Client: Which surface does my nanobody cover on its target, a plasmid stabilization protein from Campylobacterota?

Target: MEQSVRFDLEFDVIVQFIAKDSPLRALKFFDEVIDKIENIPNNPYAYRKKENAIDKNVRELIYKGYTIPFEIDNKKQKIIILGIFNQNLWE

Starting binder: QVQLQESGGGLVQAGGSLRLSCAASGNISPYSTEGWYRQAPGKEREFVAAILSENVILYADSVKGRFTISRDNAKNTVYLQMNSLKPEDTAVYYCASKSRSYWGQGTQVTVSS

The predicted pose of the binder on its target:
Amino acid sequence: MEQSVRFDLEFDVIVQFIAKDSPLRALKFFDEVIDKIENIPNNPYAYRKKENAIDKNVRELIYKGYTIPFEIDNKKQKIIILGIFNQNLWE
Amino acid sequence: QVQLQESGGGLVQAGGSLRLSCAASGNISPYSTEGWYRQAPGKEREFVAAILSENVILYADSVKGRFTISRDNAKNTVYLQMNSLKPEDTAVYYCASKSRSYWGQGTQVTVSS
């Protein structure tokens, strides 16, 4: 399983935003997201397809109002975490 | 399984410094979070500092500017540099990993006035 540079940067921003309110909540959020991502390989096709399914191998994990798109690469048997964003942000 | 071992505690005068180490062994994930917590007698364990990623480090307000957490990935060791120590920093300091699923044995820090 791989995490993209985009995911790492977006995740860092979100965690730092939460930490302004509460470092403990930021720590908990960080651990929970990592735990959810690490569970993706157990059943990657159980997650919903990305809207406008142009890429059939892209699925989405939804957690606490955040969307975490990931790509399934069956040939290399790996999952690529593409990003993390709030559903109210379309970028 | 991960095993954590703290070291570097001791007795120090107010205004002094100590450096704590937390050595990790076993099956260590590259995405493990590591953090420091402390517990004074008669009080609940409280958060001190954590490294979440290369760019995200968290501190409790009570230690900001005085304590610095760092990591040496080659040694699988996390450090807590504690400067400008106060008697209120007296506690047993614990390191913890992976959502606080793994804890060390604790190391005593005593700051005398």

Consultant: A mostly helical face, where the target's hydrophobic P23, L27 and F30 lie among polar D12, Q16 and D31. Numbering is sequential along each chain, with no antibody scheme. Every structure and effect on binding here is computed rather than measured.

Client: In the binder, L52 in CDR2 rests on target L27 and F30, and S99 in CDR3 on D31. What happens to affinity with L52T/S99A?

Consultant: Predicted affinity falls sharply. No reliable pose emerges, so the contacts offer no explanation, and neither substitution can be blamed alone.

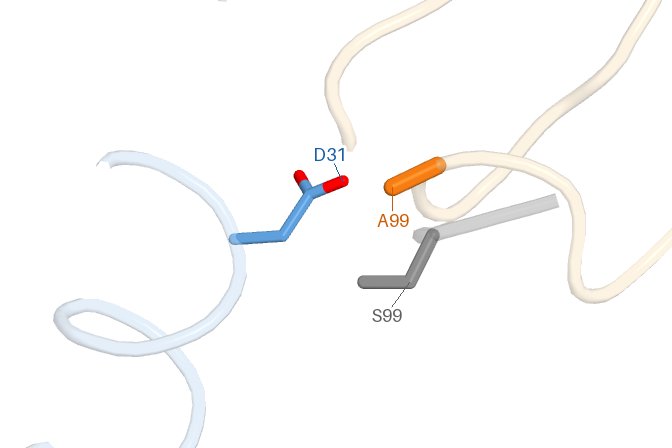
S99A near target D31, laid onto the earlier pose, with the old side chain gray, the new orange and target residues blue. In every panel, a dashed line is a polar contact in that particular model; some don't hold up in repeat predictions, and the text doesn't count them.

Client: Binder Y31 in CDR1 touches target Q3, and V56 in CDR2 touches D12 and Q16. Is Y31K/V56R a gain or a loss?

Consultant: Seemingly a wash, by prediction. R56 forms a salt bridge with target D12, but the pose shifts and hydrogen bonds to D12 and Q16 disappear, perhaps cancelling the benefit.

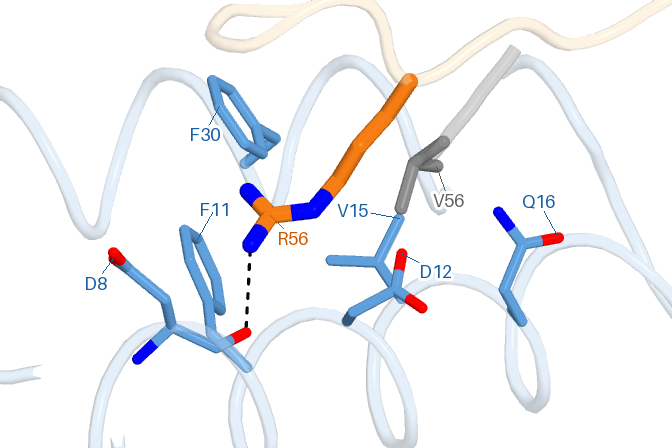
V56R among target D12, V15 and Q16.

Client: Binder S53 hydrogen-bonds to target D12, while L52 and V56 provide CDR2 packing. Is L52T/S53T/V56T predicted to bind more strongly?

Consultant: No, it is predicted to bind more weakly, with no dependable pose. Threonine at 52 and 56 may supply too little hydrophobic surface.

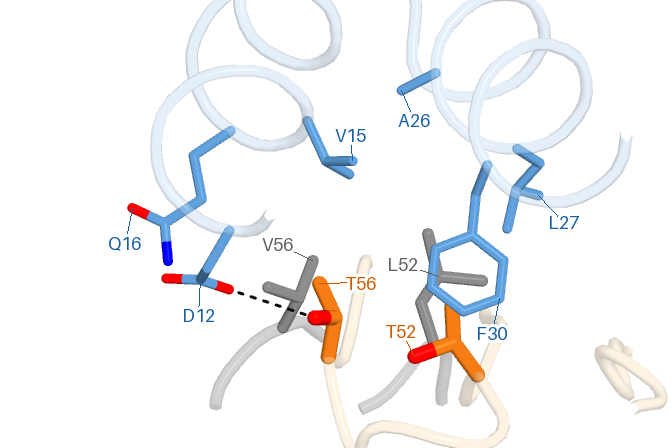
L52T and V56T beside target D12, Q16, L27 and F30.

Client: Suppose Y31S/L52W/V56R were introduced, changing side chains that meet target Q3, L27, F30, D12 and Q16. What would happen?

Consultant: Modelled binding would probably weaken. The pose is uncertain, though tryptophan may be too bulky at 52.

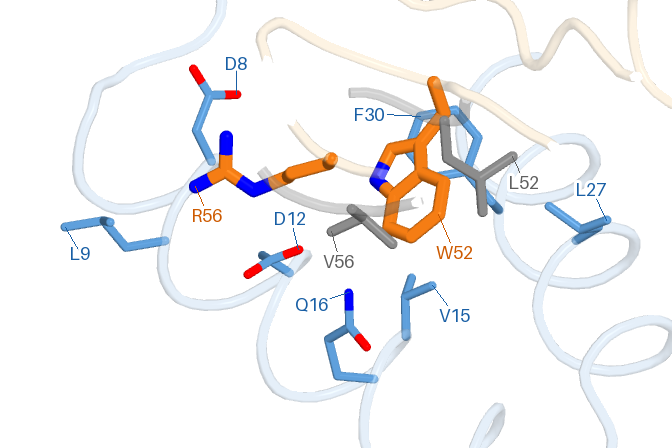
L52W and V56R near target D12, Q16, L27 and F30.

Client: Binder L58 in CDR2 lies against target P23, A26 and L27. L58F: keep or toss?

Consultant: Toss; predicted binding worsens, and the binder has no convincing placement. The ring may not fit with the binder's other side chains as they stand. The starting design remains the running best.

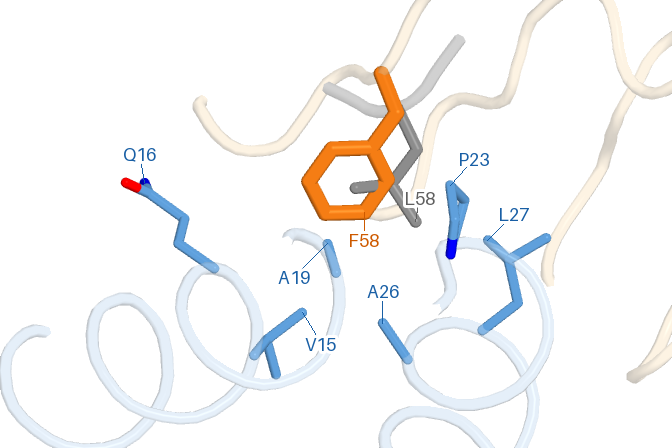
L58F beside target P23, A26 and L27.

Client: Binder T33 in CDR1 only grazes target F30 and D31. Is T33S favourable or unfavourable?

Consultant: Favourable, by prediction, and it becomes the running best. S33 settles against F30 and hydrogen-bonds to D31, while binder K98 gains a salt bridge to target E38. Dropping the methyl group probably lets the hydroxyl approach more closely.

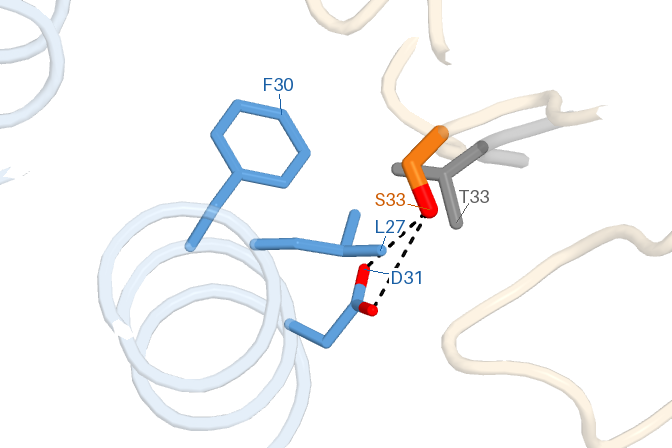
T33S beside target L27, F30 and D31.

Client: Binder L52 contacts target L27 and F30, and N55 in CDR2 has a backbone hydrogen bond to Q16. What does L52Y/N55L do to affinity?

Consultant: Computed affinity falls. Y52 reaches target Q3, F7 and F11, and L55 meets D8 and L9. The shifted pose gives up the D12 hydrogen bond and contacts with Q16 and P23, which may matter more.

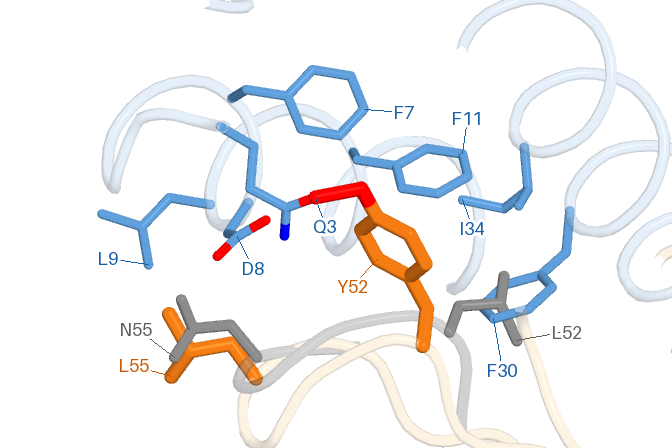
L52Y/N55L near target Q3, F7, D8 and L9, with the old binder laid onto the new pose.

Client: Binder Y31 now hydrogen-bonds to target Q3's backbone, L58 touches P23, and S99 hydrogen-bonds to D31. Is Y31E/L58I/S99A a gain or a loss?

Consultant: A predicted loss. I58 touches target A19 and P23, but E31 sits near the like-charged target E38, and A99 loses the side-chain bond to D31. Repulsion and lost hydrogen bonds, including the one to Q16, could all contribute.

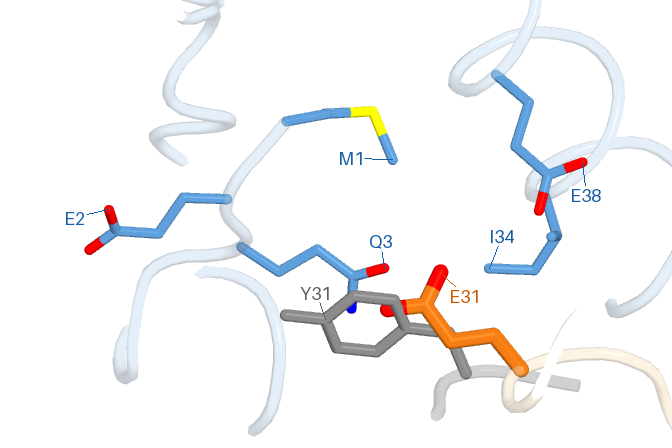
Y31E near target Q3, I34 and E38.

Client: Binder A50 in CDR2 touches target L27, and Y31 leans on Q3. Is Y31L/A50W expected to bind more strongly?

Consultant: No, it is expected to bind far more weakly, and no trustworthy pose appears. Tryptophan may overfill the alanine's space, though this round doesn't isolate it.

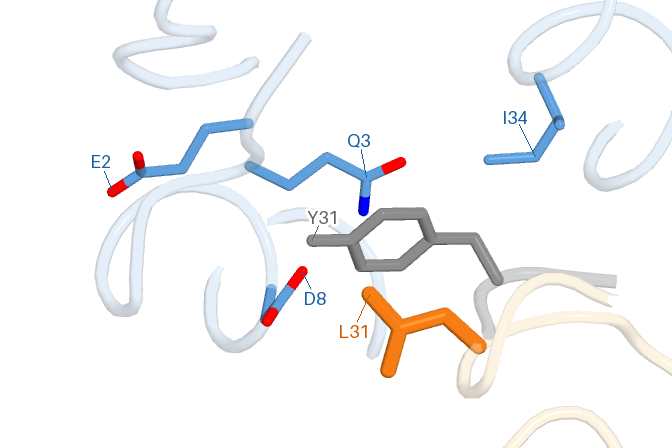
Y31L near target Q3 and I34, laid onto the earlier pose.

Client: Suppose L58V/S99T replaced the residues touching target P23 and D31. What would happen?

Consultant: Predicted binding would weaken. V58 still touches P23 and T99 still hydrogen-bonds to D31, so the contacts explain little beyond looser packing at D31.

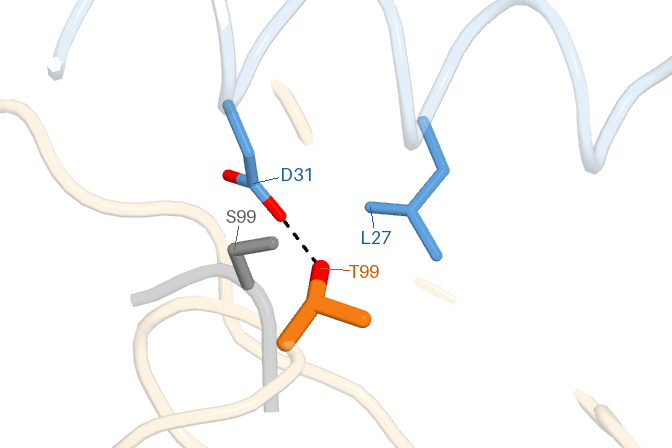
S99T beside target L27 and D31.

Client: Y31S alone removes the ring lying against target Q3. Keep or toss?

Consultant: Either; modelled binding is about the same, and the running best stands. S31 only skims the target, and binder K98 loses its bridge to E38. Neither that bridge nor the tyrosine seems essential.

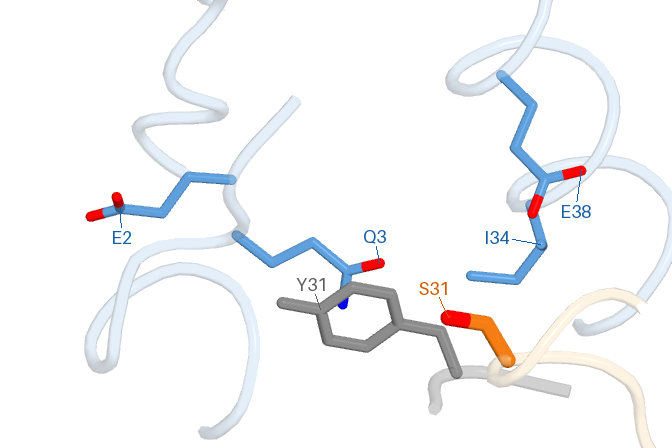
Y31S near target Q3, I34 and E38.

Client: Binder L52 sits on target L27 and F30, and L58 on P23. Is L52A/L58F favourable or unfavourable?

Consultant: Favourable in the prediction, so both join the running best. A52 keeps F30, F58 spans target A19, P23, A26 and L27, and binder K98 switches its salt bridge to D35. Since L58F alone hurt earlier, the smaller residue at 52, or at 33, may let the ring settle.

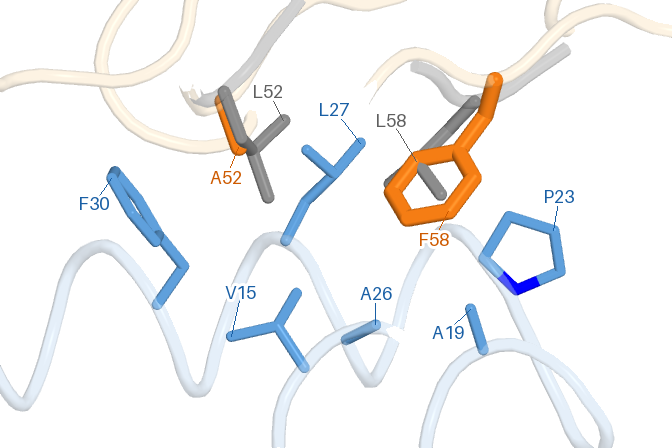
L52A/L58F against target A19, P23, L27 and F30.

Client: Binder N55 bonds to target Q16, and S99 to D31 and K28's backbone. What happens to affinity with N55K/S99T?

Consultant: Predicted affinity falls. K55 keeps the backbone bond to Q16, T99 trades K28 for L27, and binder K98 stops packing against D31. Threonine's extra methyl may nudge CDR3 out of position.

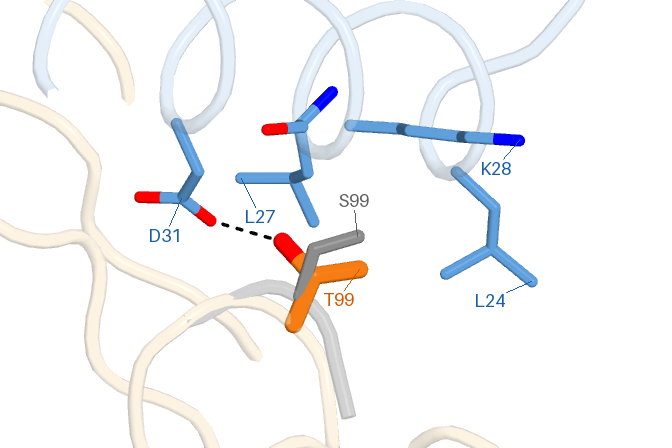
S99T among target L27, K28 and D31.

Client: Binder S33 touches target F30 and hydrogen-bonds to D31. Is S33N a gain or a loss?

Consultant: A large predicted loss. N33 bonds to D31 and L27's backbone, but loses F30 and the backbone bond to D31, and CDR3 packing there goes too. With threonine also behind serine, this spot seems to have very little room.

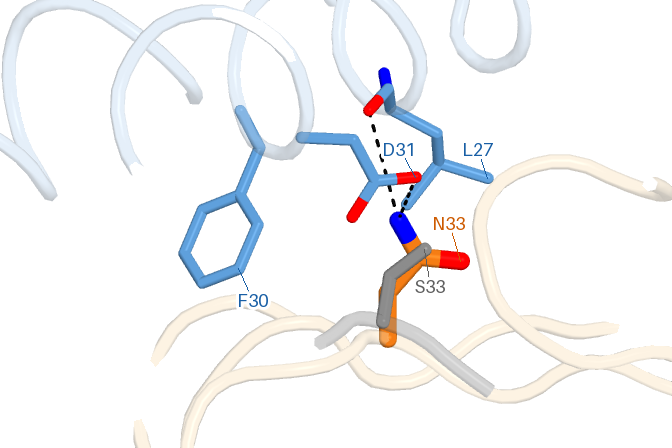
S33N beside target L27, F30 and D31.

Client: Binder Y31 now touches target Q3 and I34, and A50 touches L27. Is Y31K/A50F predicted to bind more strongly?

Consultant: No, the prediction is far weaker binding. K31 keeps I34 and F50 meets L27, but binder F58 loses L27. Lysine at 31 was tolerated in an earlier combination, so crowding at 50 is the likelier cause.

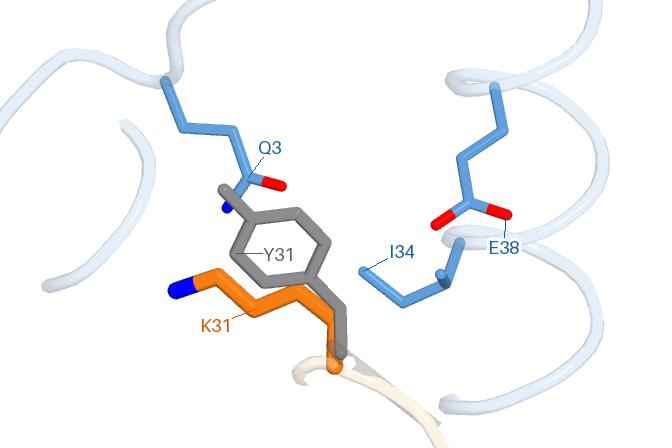
Y31K near target Q3, I34 and E38.

Client: Binder Y31 meets target Q3 and I34, E34 in CDR1 has no lasting contact, and R100 in CDR3 brushes L24. Suppose Y31L/E34K/R100G were introduced?

Consultant: Modelled binding would improve greatly, and all three enter the running best. L31 rests on target I34, K34 and G100 make no stable contact, and some contacts elsewhere vanish, so contacts don't explain the gain. Charge or loop shape may matter, but no single substitution can take credit.

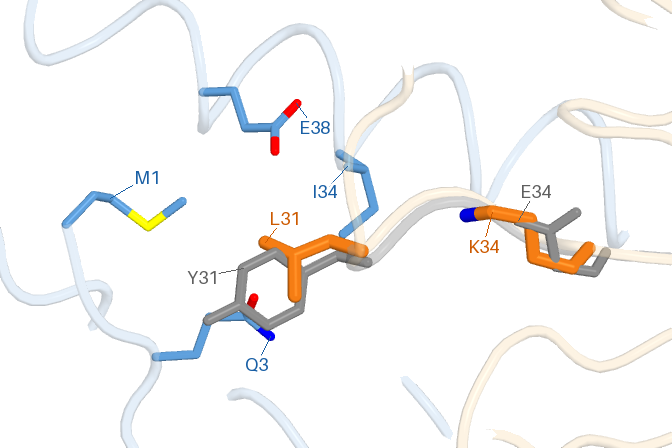
Y31L and E34K with target Q3, I34 and E38.

Client: Binder F58 covers target A19, P23 and L27. F58L: keep or toss?

Consultant: Toss; predicted binding worsens. Leucine reaches the same residues, so the broader ring probably fills that patch better in this background.

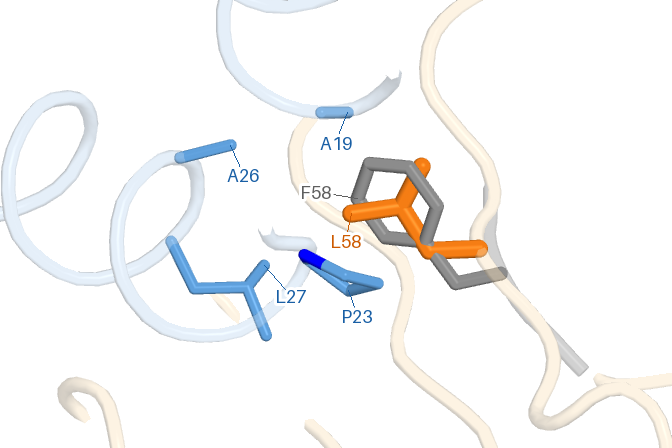
F58L beside target A19, P23 and L27.

Client: Which design is best overall?

Consultant: The one carrying Y31L/T33S/E34K/L52A/L58F/R100G. It is predicted to bind far better than the start, with a confidently modelled interface.

Final binder: QVQLQESGGGLVQAGGSLRLSCAASGNISPLSSKGWYRQAPGKEREFVAAIASENVIFYADSVKGRFTISRDNAKNTVYLQMNSLKPEDTAVYYCASKSGSYWGQGTQVTVSS

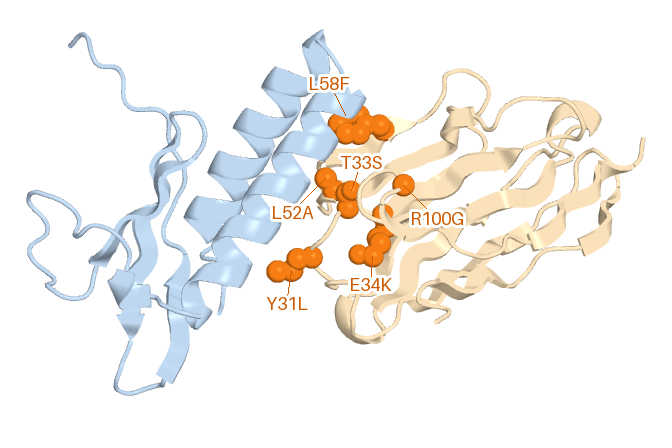
The final complex, target pale blue and binder pale orange, with side chains that differ from the start as orange spheres.

Client: So what does this target want from a binder?

Consultant: The predictions favour small side chains facing target L27, F30 and D31: serine at binder 33 and alanine at 50 and 52. In that setting they prefer phenylalanine at 58, over target A19, P23 and L27.

Around this centre, binder S53 hydrogen-bonds to target D12, N55 makes a backbone bond to Q16, and V56 lies against both. Binder L31 covers target I34, S29 hydrogen-bonds to E38, and K98 pairs with D35. Binder L31, K34 and G100 are supported only as a set.

The predictions disfavour asparagine or threonine at binder 33. Aromatics at 50 or 52, glutamate at 31, threonine at 52 and replacements for S99 also look worth avoiding, though each appears only alongside other substitutions.